Q: The target is the bacterial thiosulfate sulfurtransferase GlpE: MEDSMQAAYAGDRSVTEVFESLKADSSATLVDVRTNAEWTFVGIPDLSMIGKEVVLAEWQGFPSNGPHEGFANQLSDALMQKGLDQNAAIFFLCRSGVRSKAAAIAMTALGYKKCYNIANGFEGGHDAEGHRGSVSGWKAQGLPWSQG

The starting design is a 93-residue minibinder: SYQEKIKKLFSQLSKSQKFWVTVLVMEHLDEIQEDPEILKMSEEEMKEYVKRLKKKNRHLIKREKPPKKGLDKALEKIIILVFKLVKEKVESQ

The predicted pose of the binder on its target:
Amino acid sequence: MEDSMQAAYAGDRSVTEVFESLKADSSATLVDVRTNAEWTFVGIPDLSMIGKEVVLAEWQGFPSNGPHEGFANQLSDALMQKGLDQNAAIFFLCRSGVRSKAAAIAMTALGYKKCYNIANGFEGGHDAEGHRGSVSGWKAQGLPWSQG
Amino acid sequence: SYQEKIKKLFSQLSKSQKFWVTVLVMEHLDEIQEDPEILKMSEEEMKEYVKRLKKKNRHLIKREKPPKKGLDKALEKIIILVFKLVKEKVESQ
Repeated sequence: MEDSMQAAYAGDRSVTEVFESLKADSSATLVDVRTNAEWTFVGIPDLSMIGKEVVLAEWQGFPSNGPHEGFANQLSDALMQKGLDQNAAIFFLCRSGVRSKAAAIAMTALGYKKCYNIANGFEGGHDAEGHRGSVSGWKAQGLPWSQG
Repeated sequence: SYQEKIKKLFSQLSKSQKFWVTVLVMEHLDEIQEDPEILKMSEEEMKEYVKRLKKKNRHLIKREKPPKKGLDKALEKIIILVFKLVKEKVESQ
């Protein structure tokens, strides 16, 4: 029986689960959907030690208005050029999980079967002083990252 | 339009200021999506929101040298214009 009421995306995964999946599954791919400014100022995951590169694809830029119209199709083209089909596990990363959830939903609508949102994203939630990066997320868990 | 005003103000910023403003605008947009009640703020409340937004992100301050005059004013105007743009779109539905 076909599941005609497909979920909006495959679900959330913790940053630790994501890193383990990236190590274990050669086709598993991390897509960072933040802006170029965030990649530069805040940093990006560093997957070089497991032989992978982060796919960089802005969900939304600025001063443009709203999500990038071609996001899903352009990302699909980039993934296919890497030899990945719609059955590959794709993990979407943003600052705290908001934009990446939207990106996972958009790629699921395009036919991708295993689109996951990375819970808490790169920087996670705020500490008592209102700063990100020390409570939850990629940085707080001590996963590898670099900053330009 | 709000979008045209945003683009004009943004174009007047240095590269470093553009990066700073973009980081803060993305947090602003994320917070609106997380809590749409932000769209009910008055302009005065939004000015206080901008101060909070800057304070939360002070650890990312590695400004280009020399210091960028006017960034606080430009950021405030842009954040308020983004707020107005989002509110206008929601209300036109």

How does it sit on the target?

A: All structures and binding effects described here are computed predictions, not measurements. The binder's second helix supplies much of the interface. Its Phe19, Thr22, Val23 and Met26 cover a patch including target Thr35, Ala37, Glu38 and Phe41, while its Glu27 and Asp30 pair with target arginines. The first and fifth helices help enclose target Phe62.

Q: Binder Thr22 rests against target Thr35 and Ala37. How would you classify the effect of mutating it to Ile?

A: Predicted binding is sharply decreased, and no reliable bound arrangement emerges. The site may be too tight for the larger side chain. The starting design remains the reference, the best so far and the basis for the next mutation.

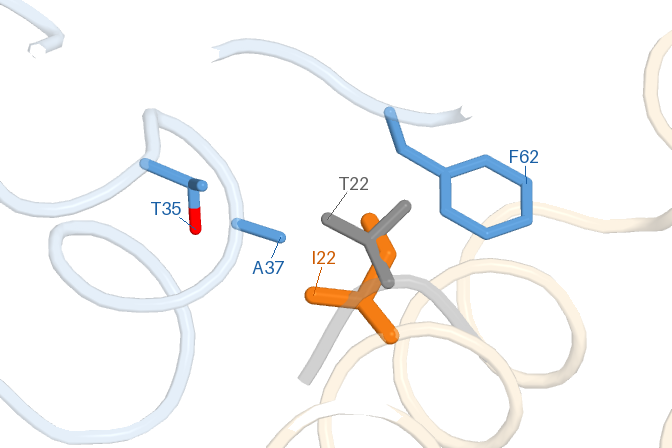
Thr22 to Ile, with the old side chain in gray, the new one in orange, and target Thr35, Ala37 and Phe62 in blue. Only one of the repeated predictions is pictured each time, with dashes for its possible hydrogen bonds; only those that persist from model to model count as bonds in the text.

Q: Lys7, in the binder's first helix, touches target Pro63. Is Lys7 to Glu likely to make the binder stickier?

A: Yes, likely stickier, and this becomes the reference. Glu7 still touches Pro63, and contacts with target Asn65 and Arg95 are lost elsewhere, so contacts do not explain the gain. Added negative charge may suit this arginine-rich site.

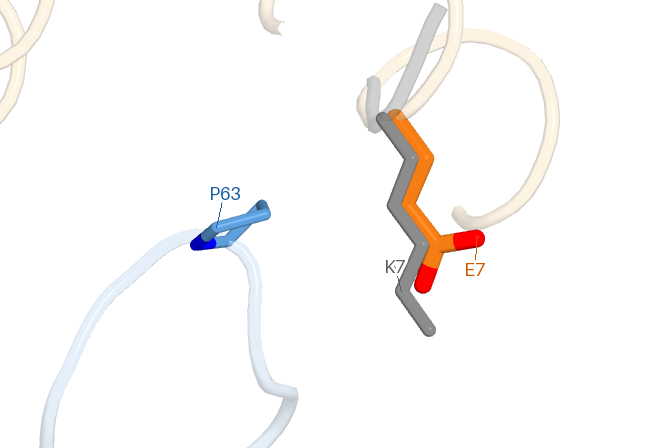
Lys7 to Glu beside target Pro63.

Q: Binder Met26 nestles among target Thr35, Glu38, Phe62 and Arg99. Is the effect of Met26 to Tyr on affinity positive, negative or null?

A: Strongly negative in the prediction. The binder cannot be placed with confidence, perhaps because a rigid ring fits poorly where flexible methionine lies.

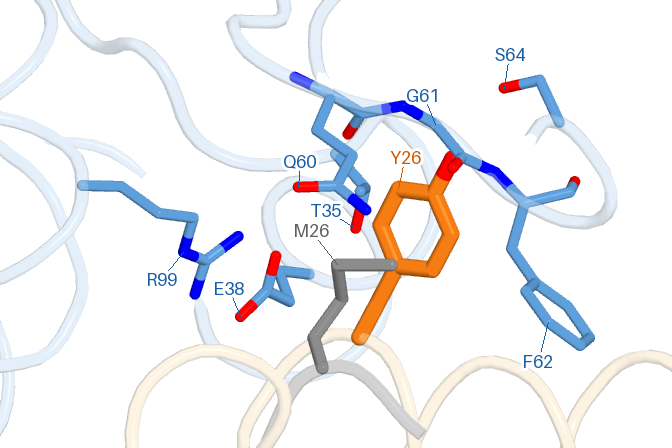
Met26 to Tyr, overlaid on the earlier design's pose, near target Thr35, Glu38, Phe62 and Arg99.

Q: Tell me what Met26 to Phe, in that same pocket, does to affinity.

A: It greatly lowers predicted affinity, again leaving the placement uncertain. That suggests the trouble lies with the ring rather than tyrosine's hydroxyl.

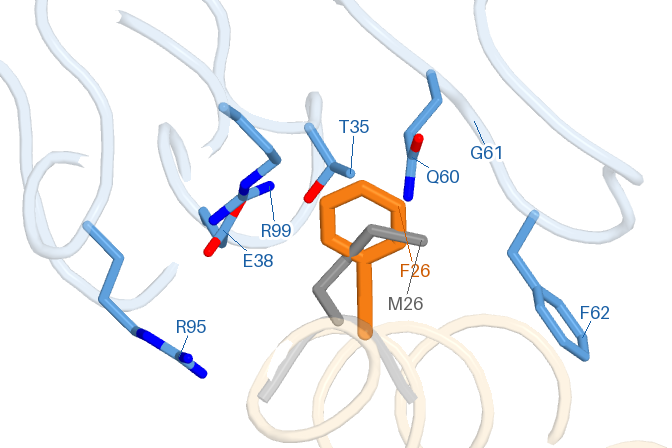
Met26 to Phe among target Thr35, Glu38, Phe62 and Arg99.

Q: Another design pairs Met26 to Gln with Met46 to Thr, at a fourth-helix position without steady target contact. What is the expected outcome?

A: Likely severely impaired relative to the reference, with no dependable pose. Glutamine may be too polar for the pocket, but the two mutations' effects cannot be separated.

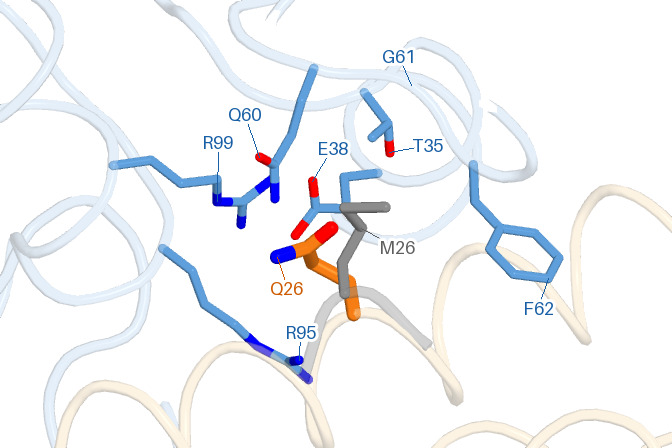
Met26 to Gln among target Thr35, Glu38, Phe62 and Arg99.

Q: In the binder's second helix, Trp20 lies against target Phe41, and Val25 against target Phe62. Classify Trp20 to Tyr together with Val25 to Ala.

A: Predicted binding is increased, and both carry forward. Tyr20 only grazes Phe41, Ala25 keeps its contact with Phe62, and binder Gln3 again meets target Asn65. Smaller side chains may let the helix settle better, though neither mutation can be credited alone.

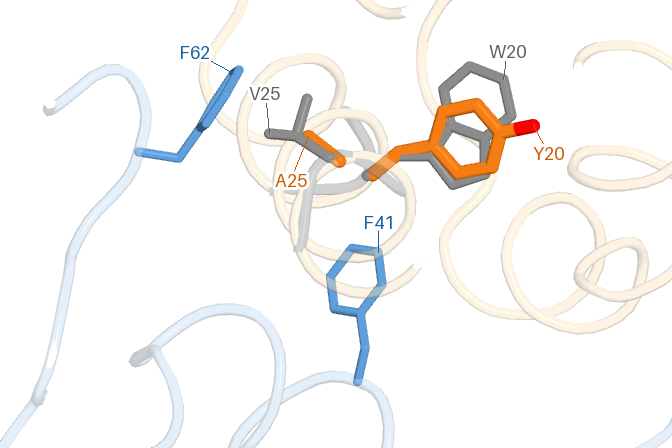
Trp20 to Tyr and Val25 to Ala with target Phe41 and Phe62.

Q: Arg63, in the binder's fourth helix, leans on target Gln147. Is Arg63 to Thr likely to make it stickier?

A: No, likely about unchanged, so the reference stays. Thr63 has no lasting target contact, suggesting that the arginine's contributes little.

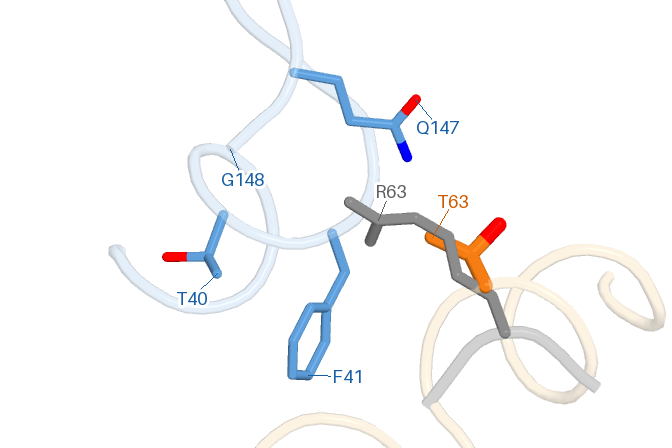
Arg63 to Thr near target Phe41, Gln147 and Gly148.

Q: Binder Val23 touches target Ala37, Glu38 and Phe41, and its backbone hydrogen-bonds to target Arg95. Is Val23 to Phe positive, negative or null?

A: Essentially null for predicted affinity, so it is not kept. Phe23 meets target Glu38, Phe41 and Val42, and contacts form elsewhere with target Asn36 and His126. However, binder Met26 loses target Glu38 and Phe62, so gains and losses may cancel.

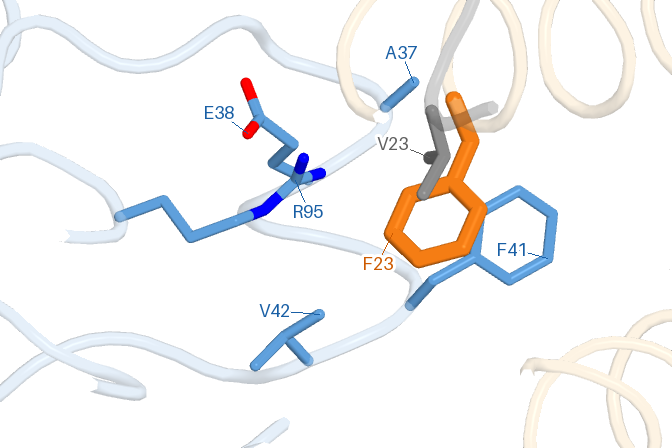
Val23 to Phe with target Ala37, Glu38, Phe41, Val42 and Arg95.

Q: Lys56, in the binder's fourth helix, hydrogen-bonds to target His126 and touches target Gly130. What does Lys56 to Gly do to affinity?

A: It raises predicted affinity, giving a new reference. Gly56 merely brushes target Gly130 and His131, so contacts do not account for this. Removing positive charge near the target's arginines might help.

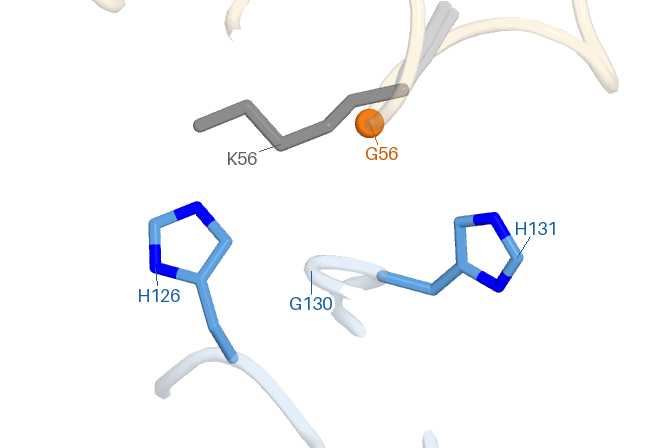
Lys56 to Gly near target His126, Gly130 and His131.

Q: Nearby, binder Arg58 just grazes target His131. Report the expected outcome of Arg58 to Glu.

A: Likely comparable to the reference, which stands. Glu58 hydrogen-bonds to His131 and other contacts appear, but binder Asp30 loses a salt bridge to target Arg95. Extra negative charge apparently does not help everywhere.

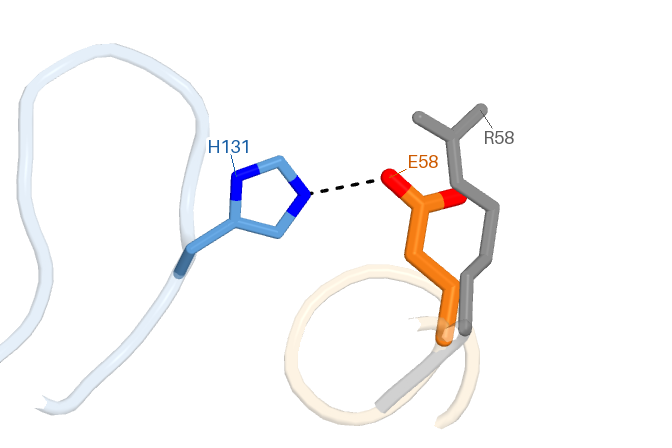
Arg58 to Glu beside target His131.

Q: Binder Thr22 now touches target Thr35, Ala37 and Phe62. How would you classify Thr22 to Ser?

A: Predicted binding is decreased. Ser22 retains only the Phe62 contact. With isoleucine apparently too large and serine too small, threonine seems to match the available space.

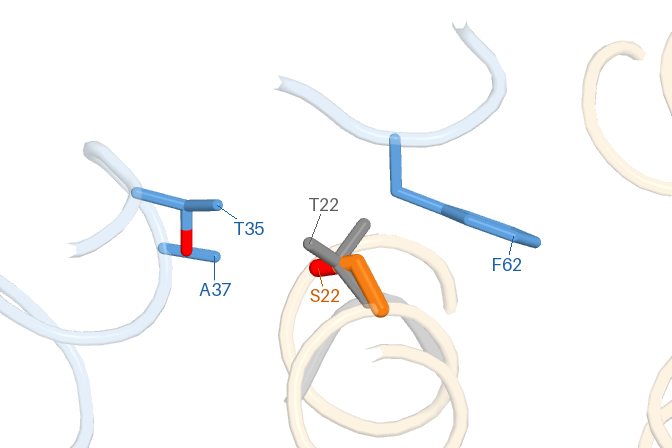
Thr22 to Ser with target Thr35, Ala37 and Phe62.

Q: In the current reference, binder Arg63 hydrogen-bonds to the backbone of target Phe41. Would Arg63 to Lys make the binder stickier?

A: No, likely much the same, and it is not adopted. Lys63 rests on target Gln147 instead, so that hydrogen bond looks dispensable.

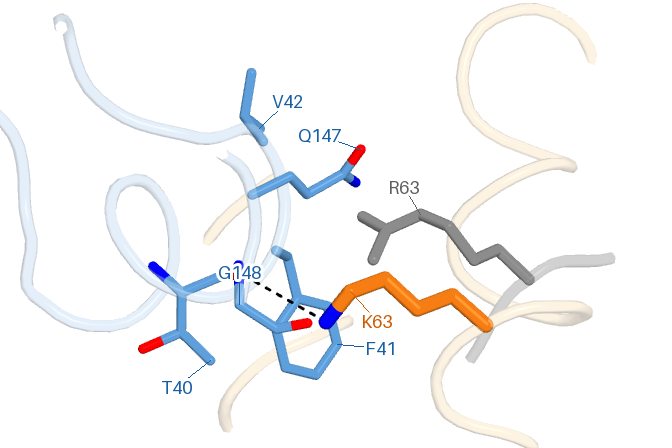
Arg63 to Lys near target Phe41, Gln147 and Gly148.

Q: Binder Asp30 forms salt bridges with target Arg95 and Arg99. Is Asp30 to Ile positive, negative or null?

A: The computed effect is strongly negative, with no trustworthy bound structure. A hydrophobic side chain cannot replace the charge pairing, which probably anchors this part of the second helix.

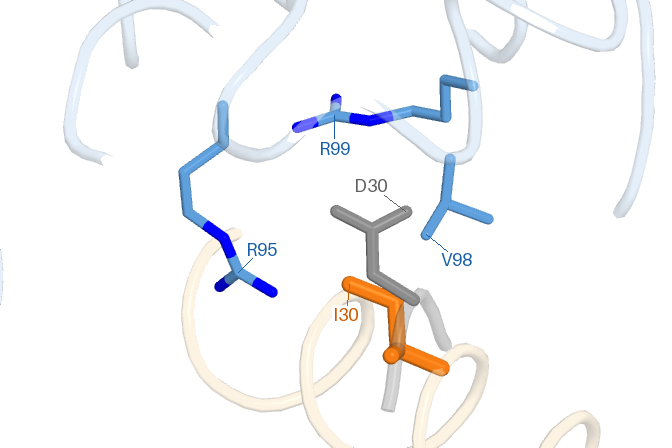
Asp30 to Ile with target Arg95, Val98 and Arg99.

Q: Returning to binder Arg63 and its bond to the target backbone, tell me what Arg63 to Ala does.

A: It leaves predicted affinity about unchanged, and the reference holds. Ala63 makes no steady contact, and binder Glu64 loses touch with target Phe41. Neither interaction seems essential.

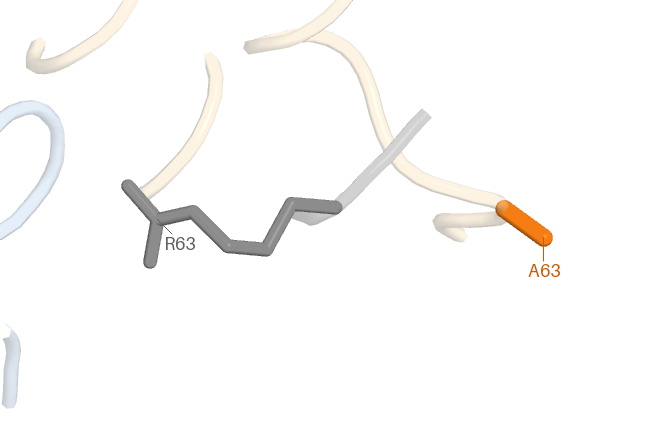
Arg63 to Ala, with the old binder overlaid on the new pose and no target residue close enough to draw.

Q: Binder Met26 now lies against target Thr35, Glu38, Gln60 and Arg99. What is expected of Met26 to Tyr in this background?

A: Binding is likely greatly impaired relative to the reference. Tyr26 hydrogen-bonds to target Gln60 and the backbone of Gln60 and Gly61, but loses Glu38. Binder Ile6 also loses target Phe62, and binder Asp30 its bridge to target Arg95. The new bonds apparently cannot repay the disruption of fitting a ring here.

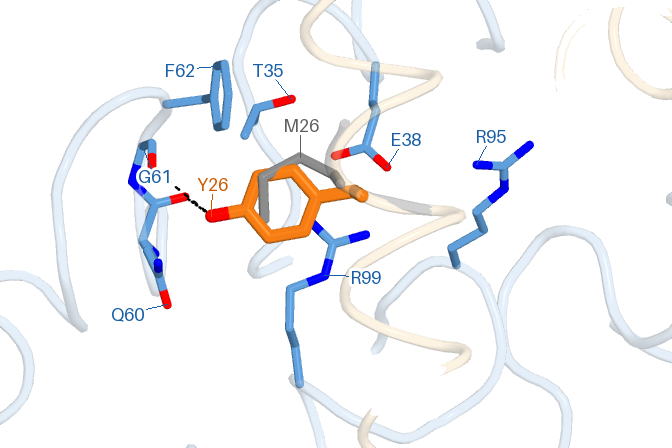
Met26 to Tyr among target Thr35, Glu38, Gln60, Gly61 and Arg99.

Q: Pro66, in a binder loop, has no persistent target contact. Classify Pro66 to Val.

A: Predicted binding is greatly increased, and this becomes the reference. Val66 reaches target Phe41, and binder Glu27 gains packing against target Arg132. Valine probably extends the hydrophobic cover over Phe41, and removing proline may let the loop adjust.

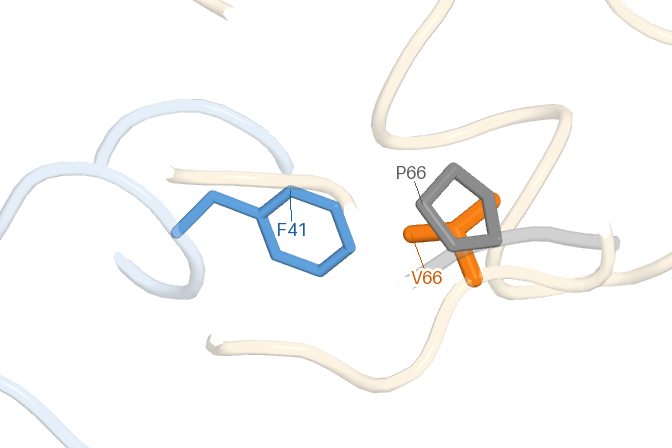
Pro66 to Val beside target Phe41.

Q: Leu60, in the binder's fourth helix, also touches target Phe41. Is Leu60 to Lys likely to make it stickier?

A: No, likely about unchanged, so leucine stays. Lys60 still meets Phe41, plausibly through its hydrocarbon stem. Binder Tyr20 gains contact with that ring, while binder Glu27 loses its salt bridge to target Arg95.

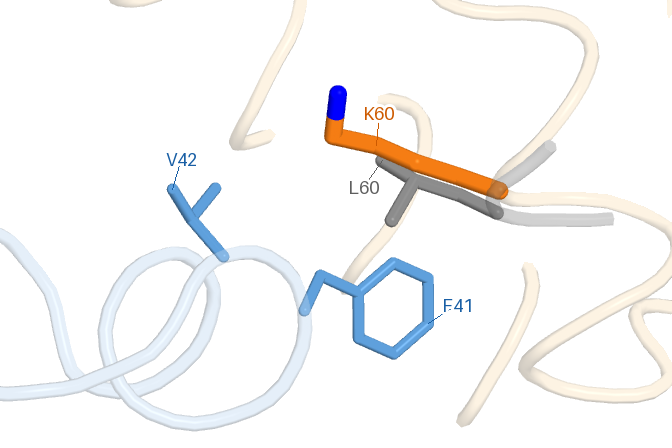
Leu60 to Lys near target Phe41 and Val42.

Q: Which design ranks best overall?

A: The one combining Lys7 to Glu, Trp20 to Tyr, Val25 to Ala, Lys56 to Gly and Pro66 to Val. It is predicted to bind far better than the start, with a confidently modelled interface.

Its sequence is: SYQEKIEKLFSQLSKSQKFYVTVLAMEHLDEIQEDPEILKMSEEEMKEYVKRLKKGNRHLIKREKVPKKGLDKALEKIIILVFKLVKEKVESQ

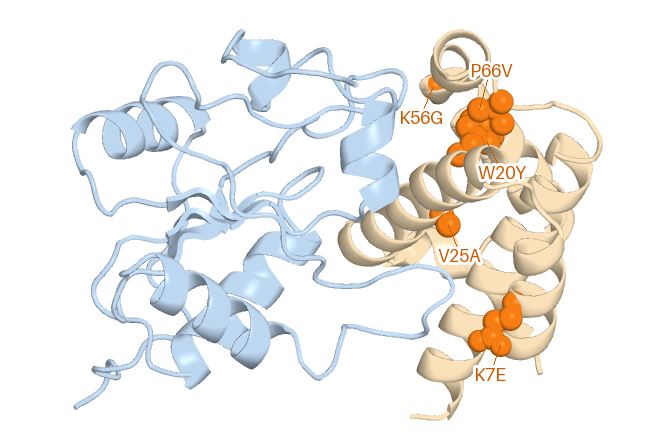
The final complex, with the target in pale blue, the binder in pale orange, and side chains that differ from the start as orange spheres.

Q: What does this target want from a binder?

A: The predictions favor nonpolar cover for two target rings: Phe62, met by binder Ile6, Phe10, Ala25, Ile78 and Val82, and Phe41, met by binder Phe19, Val23, Leu60 and Val66. They also favor acidic side chains facing target Arg95, Arg99 and Arg132, supplied by binder Asp30, Glu27 and Glu31.

At the center, they prefer the binder's compact Thr22 and flexible, nonpolar Met26. Around it, they favor Glu7, Gly56 and the pairing of Tyr20 with Ala25, while binder positions 23, 58, 60 and 63 tolerate the substitutions tried. They argue against resizing Thr22, placing a ring at position 26, or trading Asp30's charge for a hydrophobic side chain.